The starting design is a 64-residue minibinder that lays two helices against a WSC domain-containing protein from Tremellales.

Target sequence: MKASTLFVAAISAVGMVSASPVAENESTHQLEARETRSSQGWYSYGCYMDCYNGMNRFLPHVAYWNNPANDPDTCIAACQDAGYTYAGLQWGVQCFCGNSLNGSPPTASTDCFERCTGSADHAGAHCGGACRNNIWSAFEKPGH

Starting binder sequence: MSKEMEELIEELAEEMKEIKKEIKEIFQKVDKSDLSEEEKMQIFNQLGVMHYQAEKILRILESL

Predicted structure:
């Protein structure tokens, strides 16, 4: 019953990154954890437009309109289970799925800083914004 | 820009922020309502558009 309380040993591994004792446990670690891969291995694409002309959903499948547990992993799981390869978090509580961007243009990352309702304390968990999808995909974003 | 115009712009921006807050409050009330899933979805689409347009107006005011 007390054996699981032994370990806090993981904190000393990053000492070689900086000379300052406070810098090693702050911003870089959180940014890396929230922006690179989901627990399903999906990739973050960033912030993309939606609701063009009030009718258009670039990711056309609605996983849910309001889920208080919404976060990237939850939305990705819903889309993956439904057989999609793209997931979009929107307005904190919404999740949409698709199989391509469908021409959705990228937009300013600050448009997607709505806090995820499932990650109340997670500063880096982004759930889009009004008419803005924070998009994840099973495929790495094309580039160099 | 004059002090009076700056104060007007700040007041208008504050009103736009209040509109965004009210739209989120309407979202919560619709979500708790007995409306059908299809009716809720239609309203949620429009609330999202309204909130986005209020954000655009707010950005315009902030750029003046």
């Amino acid at each position: 019953m007390k054996a699981s309380t032994l370990f806090v040993a993981a904190i000393s591994a990053v000492g070689m990154v900086s000379a300052s004792p406070v810098a090693e446990n702050e911003s870089t670690h959180q940014l890396e954890a929230r922006e690179t891969r989901s627990s399903q291995g999906w990739y973050s694409y960033g912030c993309y437009m939606d609701c063009y002309n009030g009718m258009n959903r670039f990711l056309p499948h609605v996983a849910y309109w309001n889920n208080p547990a919404n976060d990237p992993d939850t939305c990705i799981a819903a889309c993956q289970d439904a057989g999609y390869t793209y997931a979009g978090l929107q307005w904190g509580v919404q999740c949409f799925c698709g199989n391509s961007l469908n021409g959705s243009p990228p937009t300013a990352s600050t448009d997607c800083f709505e806090r995820c309702t499932g990650s109340a304390d997670h500063a880096g968990a982004h759930c889009g914004g009004a008419c803005r999808n924070n998009i994840w995909s099973a495929f790495e974003k094309p580039g160099h | 820009m004059s002090k009076e115009m700056e104060e007007l712009i700040e007041e208008l921006a504050e009103e736009m922020k209040e509109i965004k807050k009210e739209i989120k409050e309407i979202f919560q009330k619709v979500d708790k309502s007995d409306l059908s899933e299809e009716e809720k979805m239609q309203i949620f689409n429009q609330l999202g558009v309204m909130h986005y347009q209020a954000e655009k107006i707010l950005r315009i005011l902030e750029s003046l």

On the binder's first helix, Ile23 and Lys24 rest against target Trp91, Lys24 pairs with target Glu114, and Phe27 and Asp31 meet target Asn66. The second helix runs from target Trp65 past Arg57, Cys51 and Ala130 to Asp111. All structures and changes in binding described here are computed, not measured.

What is the predicted effect of Gly48→Ala, at a second-helix position that only grazes target Trp91, Ala130 and Cys131?

Binding is essentially unaltered in the model. The new methyl group rests on target Trp91, apparently fitting without adding much. The starting design remains the current lead.

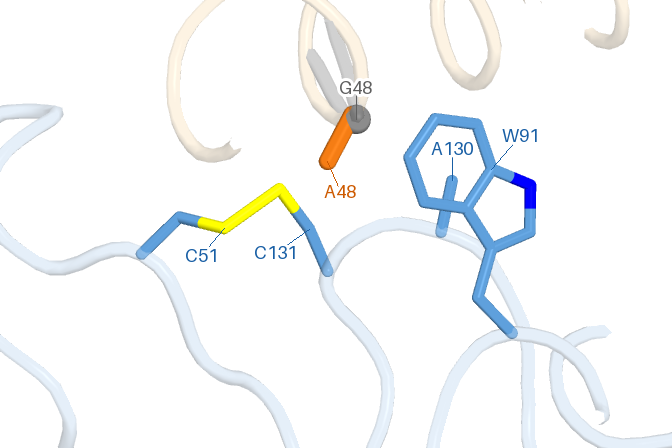
Gly48→Ala near target Cys51, Trp91, Ala130 and Cys131, with the old residue gray, the new one orange and the target's residues blue. Only one of the repeated predictions is pictured each time, with dashes for its possible hydrogen bonds; the text follows the consensus of the predictions, so the two can differ.

Does Phe44→Asp, which replaces a second-helix ring lying against target Trp65, strengthen binding?

No, predicted binding gets weaker, and the mutation is dropped. The variant cannot be placed reliably on the target. A small, charged carboxylate is probably a poor substitute for a phenyl ring beside tryptophan.

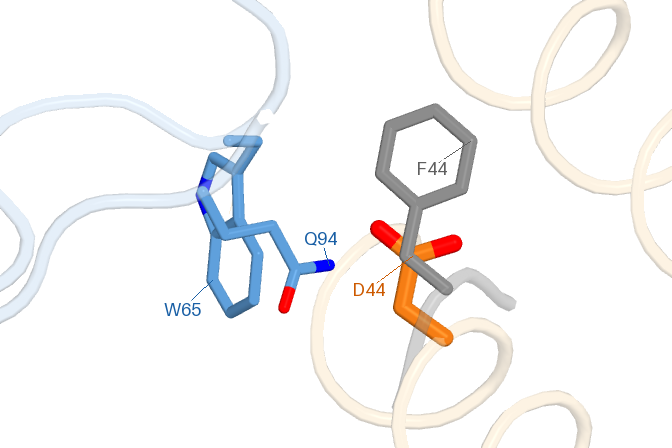
Phe44→Asp beside target Trp65 and Gln94.

Would I regret ordering Phe27→Gln, given that this first-helix ring leans on target Asn66?

Probably, since binding is predicted to worsen. No dependable arrangement emerges, but flexible, polar glutamine may lack the broad packing surface of the ring. Phe27 stays.

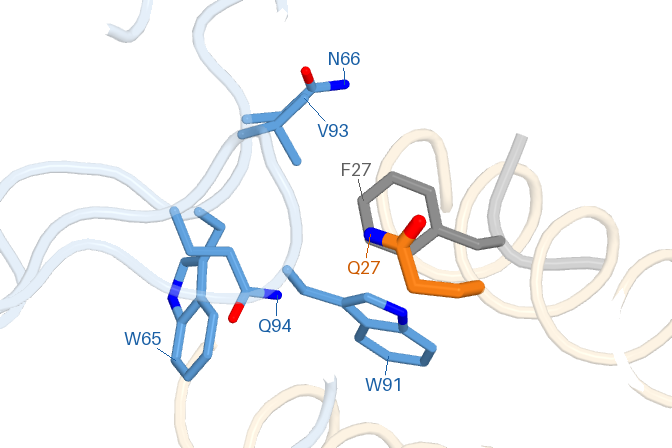
Phe27→Gln among target Trp65, Asn66, Trp91, Val93 and Gln94.

What follows from Glu4→Lys + Phe44→Leu + Leu47→Ile, where Glu4 has no steady partner, Phe44 lies on target Trp65 and Leu47 brushes target Trp91?

Predicted binding is reduced, and the set is discarded. The binder's placement is uncertain. Losing the aromatic ring is a plausible cause, though this step cannot separate the mutations.

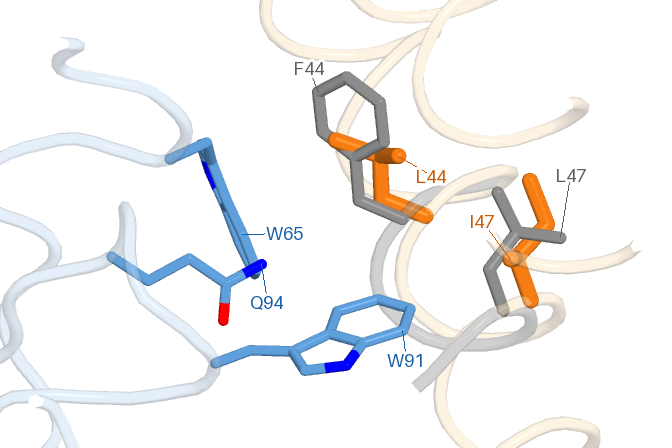
Phe44→Leu + Leu47→Ile overlaid on the earlier complex, near target Trp65, Trp91 and Gln94.

Does Phe44→Leu alone, changing only the ring against target Trp65, strengthen binding?

No, computed binding weakens, again without a trustworthy complex. Since both aspartate and hydrophobic leucine fall short, the position seems to need phenylalanine's flat shape as well as its oiliness. Phe44 is kept.

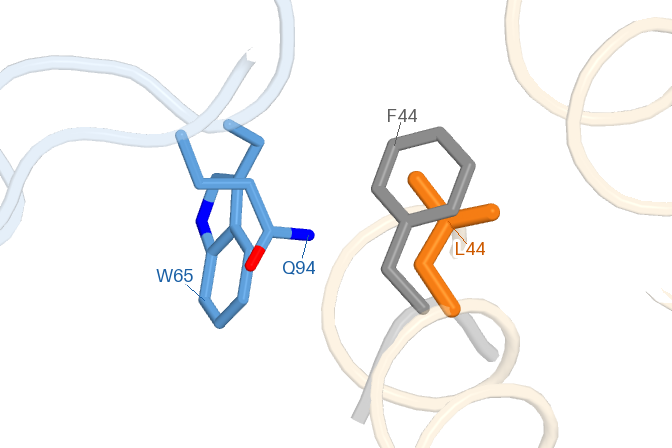
Phe44→Leu overlaid on the earlier complex, beside target Trp65 and Gln94.

Is Gly48→Trp something I'd regret ordering, with the glycine just within reach of target Trp91, Ala130 and Cys131?

Probably; modelled binding gets worse, so it is set aside. The binder finds no convincing position. A wide, rigid indole may not fit where the helix passes so close to the target.

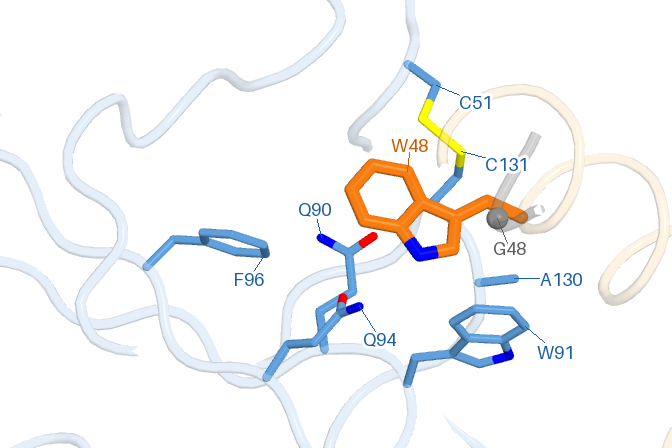
Gly48→Trp among target Cys51, Gln90, Trp91, Gln94, Phe96, Ala130 and Cys131.

How does binding respond to Met41→Ile, at another second-helix residue resting on target Trp65?

It is predicted to fall, and the current lead is unchanged. There is no reliable structure to inspect, but isoleucine branches next to the backbone and may reach the tryptophan less easily than a longer, flexible chain.

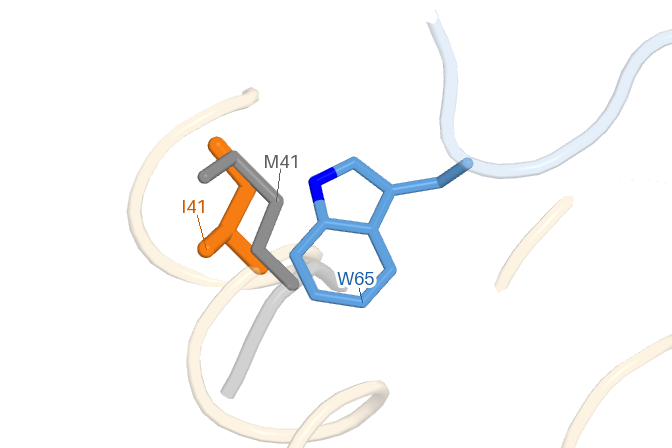
Met41→Ile next to target Trp65.

Does Phe27→Leu + Leu47→Ala + Glu55→Pro tighten binding, when Phe27 presses on target Asn66, Leu47 skims target Trp91 and Glu55 skims target Ala130?

No, binding is expected to loosen, and none is kept. The docking is unresolved. Smaller side chains could give up packing and proline could disrupt the second helix, but their shares are unknown.

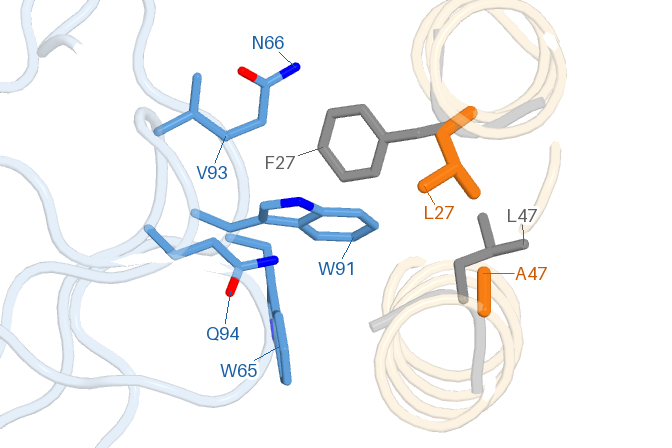
Phe27→Leu + Leu47→Ala overlaid on the earlier complex, near target Trp65, Asn66, Trp91, Val93 and Gln94.

Would I regret His51→Ile, which replaces a second-helix ring nestled against target Trp91 and Ala130?

Not really; predicted binding is about the same. Isoleucine touches the same partners, but the binder shifts, separating its Ile23 from target Trp91 and breaking the salt bridge from its Lys24 to target Glu114. The contacts do not show what offsets these losses. His51 stays.

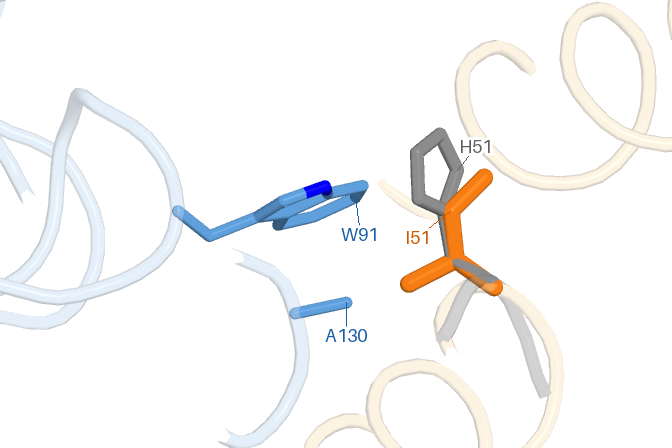
His51→Ile beside target Trp91 and Ala130, with the old binder superimposed on the new complex.

What is the consequence of Asp31→Gly, which removes a first-helix side chain that touches and hydrogen-bonds to target Asn66?

Computed binding is reduced, with no well-defined complex, so Asp31 remains. Glycine cannot supply that side-chain bond and also tends to destabilize helices; either could matter.

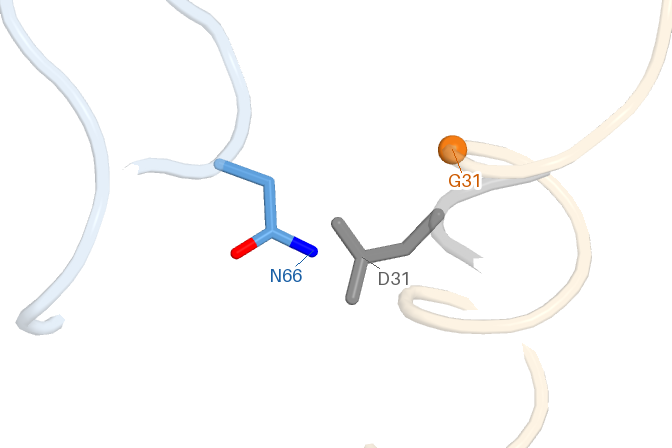
Asp31→Gly next to target Asn66.

Does Glu39→Lys + Gly48→Tyr + Arg59→Lys strengthen binding, where Glu39 has no lasting contact, Gly48 grazes target Trp91, Ala130 and Cys131, and Arg59 forms a salt bridge with target Asp111?

No, the prediction is weaker binding and an uncertain placement, and the set is dropped. Tyrosine may crowd position 48 as tryptophan seems to, although the other mutations could contribute.

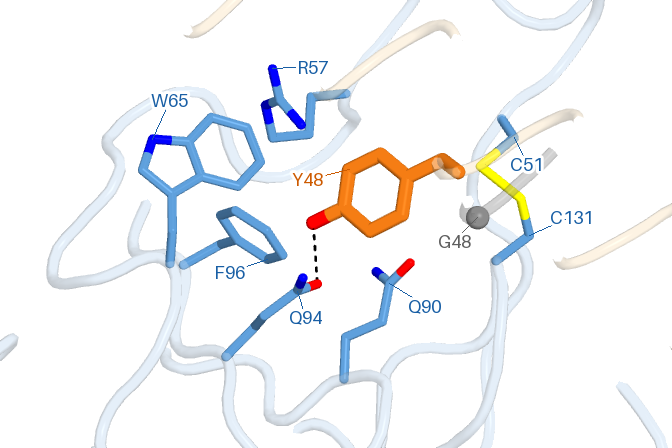
Gly48→Tyr among target Cys51, Arg57, Trp65, Gln90, Gln94, Phe96 and Cys131.

Would I regret ordering Met41→Leu + Phe44→Trp + Tyr52→Asp, when Met41 and Phe44 lie on target Trp65, and binder Tyr52 covers target Ala130, Cys131 and Arg132, hydrogen-bonding to the last?

Probably; binding is predicted to suffer, and the starting design is still the current lead. No credible arrangement is found. Packing may be disturbed at two patches along the second helix, so no single mutation takes the blame.

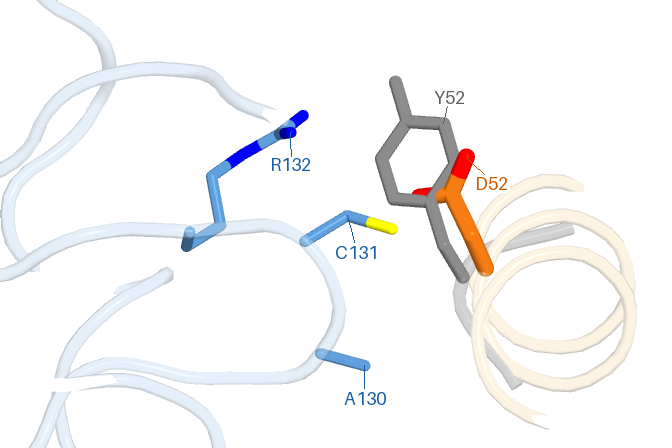
Tyr52→Asp overlaid on the earlier complex, near target Ala130, Cys131 and Arg132.

What happens with Met41→Glu, which puts an acid in place of the methionine against target Trp65?

Predicted binding is enhanced, and this variant becomes the current lead. The binder shifts, and Glu41 still lies against the tryptophan. Unlike isoleucine, glutamate has an unbranched stem, which may preserve packing while its charged tip faces water. That contact alone does not explain the gain.

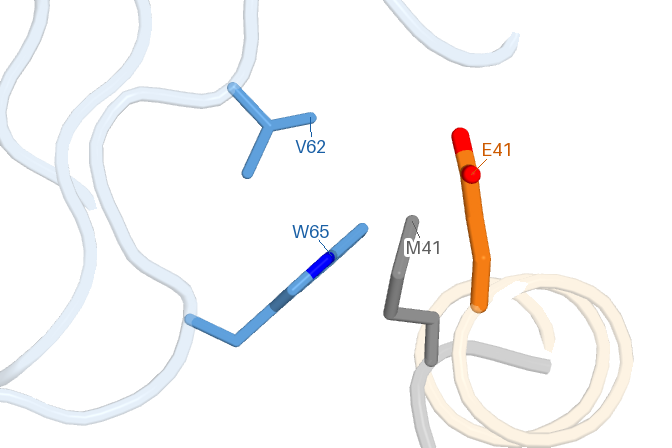
Met41→Glu near target Val62 and Trp65.

Does adding Gly48→Glu + Val49→Arg + Glu62→Lys strengthen binding, with Gly48 lightly touching target Trp91, Ala130 and Cys131, Val49 resting on target Cys51, and Glu62 lacking a steady partner?

Yes, it greatly strengthens predicted binding, and all three join the current lead. The binder shifts, and Glu48 forms a salt bridge with target Arg57, hydrogen-bonds to the backbone of target Cys131, and fits against target Gln90, Trp91, Ala130 and Cys131. Arg49 stays on target Cys51 and hydrogen-bonds to target Asn56, while Lys62 makes no steady contact. Binder Gln28 also gains a hydrogen bond to target Asn66, and binder Leu47 leaves target Trp91.

Glutamate seems slender enough to enter where aromatic rings may not, reaching polar partners unavailable to glycine or alanine. That is a plausible source of the gain, but no variant isolates it.

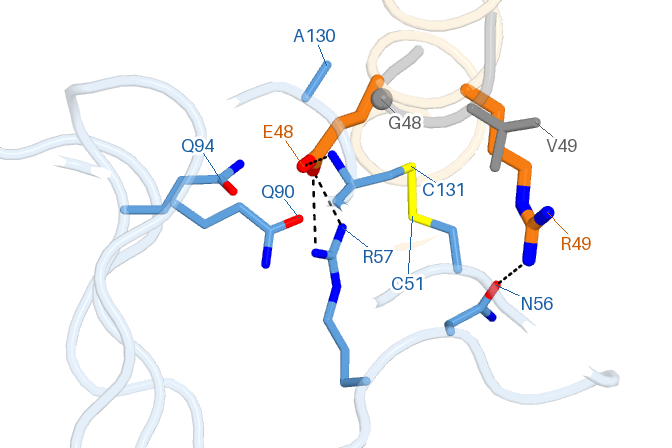
Gly48→Glu + Val49→Arg among target Cys51, Asn56, Arg57, Gln90, Gln94, Ala130 and Cys131.

Is Asn45→Val something I'd regret, given that this second-helix asparagine touches target Asn56 and hydrogen-bonds to target Arg57?

No, it improves modelled binding and is carried forward. Val45 sits against target Cys51 and Asn56. Binder Tyr52 trades its packing on target Ala130 and Cys131 for contact and a hydrogen bond with target Asp111, and Glu48 loses its packing against target Cys131. With Glu48 already engaging the arginine, the asparagine's bond may be worth less than a compact nonpolar contact.

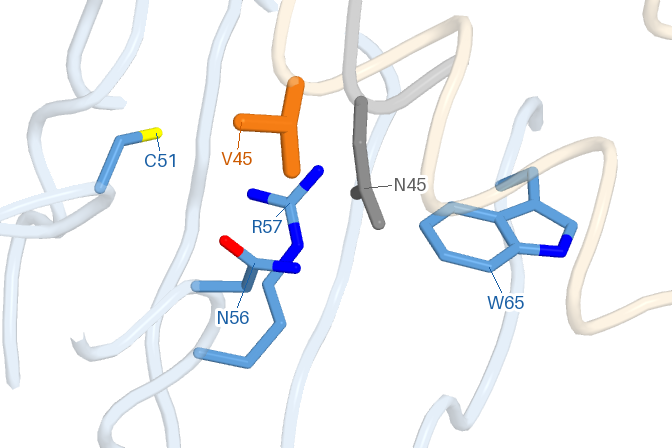
Asn45→Val near target Cys51, Asn56, Arg57 and Trp65.

What comes of Asp31→Asn + Val45→Ile + Glu48→Ser, where Asp31 bonds to target Asn66, Val45 touches target Cys51 and Asn56, and Glu48 links target Arg57 and the Cys131 backbone?

Predicted binding is sharply reduced, and the current lead stands. The binder sits in a different orientation, with Asn31 brushing target Val93 and Thr117, Ile45 on target Trp65, and Ser48 hydrogen-bonded to target Gln94. Short, neutral serine cannot replace the salt bridge, which probably matters, though all three mutations may contribute.

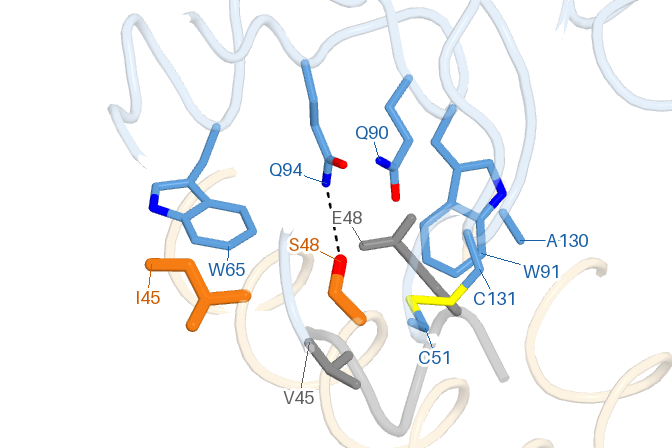
Glu48→Ser + Val45→Ile among target Cys51, Trp65, Gln90, Trp91, Gln94, Ala130 and Cys131.

Does His51→Phe strengthen binding, now that the histidine hydrogen-bonds to target Trp91 as well as lying against Trp91 and Ala130?

No, computed binding gets far weaker, so His51 is retained. Phenylalanine still touches target Trp91 but cannot make the bond. As the binder shifts, its Phe27 leaves target Asn66 and Val93, and its Gln28 loses the bond to Asn66. New contacts from Ile19 to target Phe7, and from Lys20 to target Trp91 and Glu114, do not compensate. Nonpolar isoleucine is tolerated here in the starting design, so the cost may reflect the larger ring, or a bond that matters only in the remodelled interface.

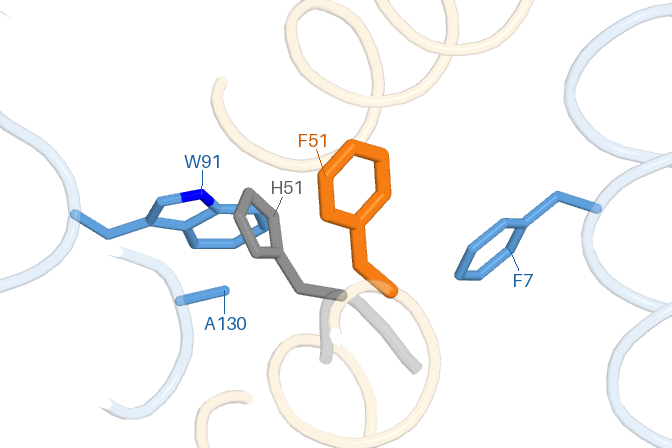
His51→Phe near target Phe7, Trp91 and Ala130, with the old binder superimposed on the new complex.

Would I regret ordering Arg49→Tyr, when the arginine now lies along target Cys51 and hydrogen-bonds to its backbone?

Probably; binding is expected to worsen, and Arg49 stays. The tyrosine settles against target Asn53, Gly54 and Cys131 instead. Binder Gln46 gains a bond to the backbone of target Gly54, but Val45 loses target Asn56, and binder Tyr52 gives up target Asp111 for Ala130. Arginine's flexible reach and hydrogen-bonding tip may suit this loop better than a stiff ring.

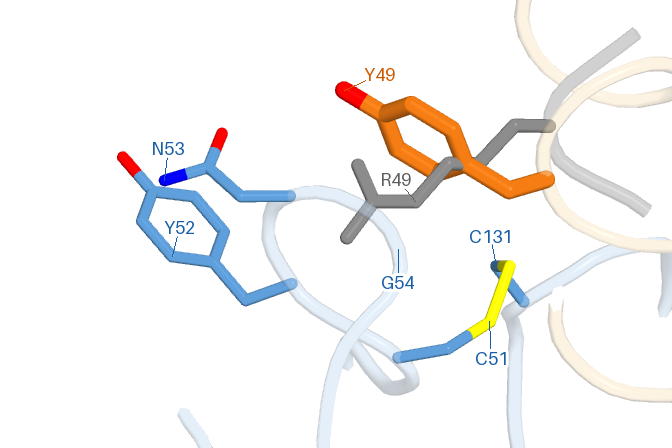
Arg49→Tyr near the target's Cys51, Tyr52, Asn53, Gly54 and Cys131.

Which design comes out best overall?

It carries Met41→Glu + Asn45→Val + Gly48→Glu + Val49→Arg + Glu62→Lys. It is predicted to bind far better than the starting design, and its interface is modelled with confidence.

Final binder sequence: MSKEMEELIEELAEEMKEIKKEIKEIFQKVDKSDLSEEEKEQIFVQLERMHYQAEKILRILKSL

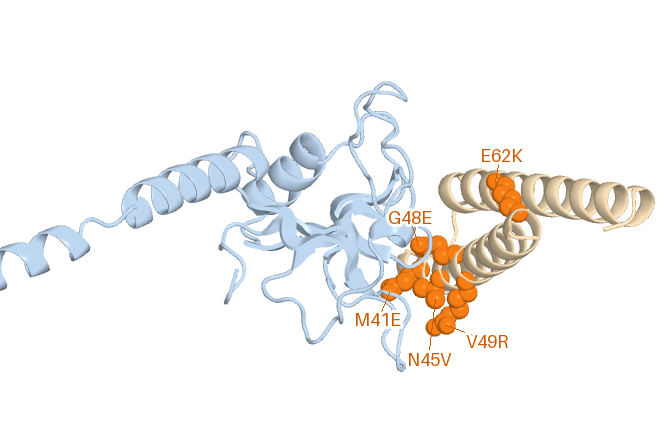
The whole final complex, with the target pale blue, the binder pale orange and side chains that differ from the start as orange spheres.

What does this target want from a binder?

The predictions favor a second helix with glutamate at 48, reaching target Arg57 and the Cys131 backbone, and arginine at 49 along target Cys51. They also favor a compact nonpolar valine at 45, and glutamate at 41 with phenylalanine at 44 against target Trp65. Farther along, binder His51 supplies a small hydrogen-bonding ring for target Trp91, while binder Tyr52 and Arg59 engage target Asp111, with Tyr52 also meeting target Arg132; neither of those two is tested alone. On the first helix, the predictions favor aromatic Phe27 and hydrogen-bonding Asp31 at target Asn66, with Ile23 and Lys24 covering target Trp91.

They argue against bulky aromatics at 48, tyrosine at 49, phenylalanine at 51, isoleucine at 41, glycine at 31, and removing the rings at 27 or 44.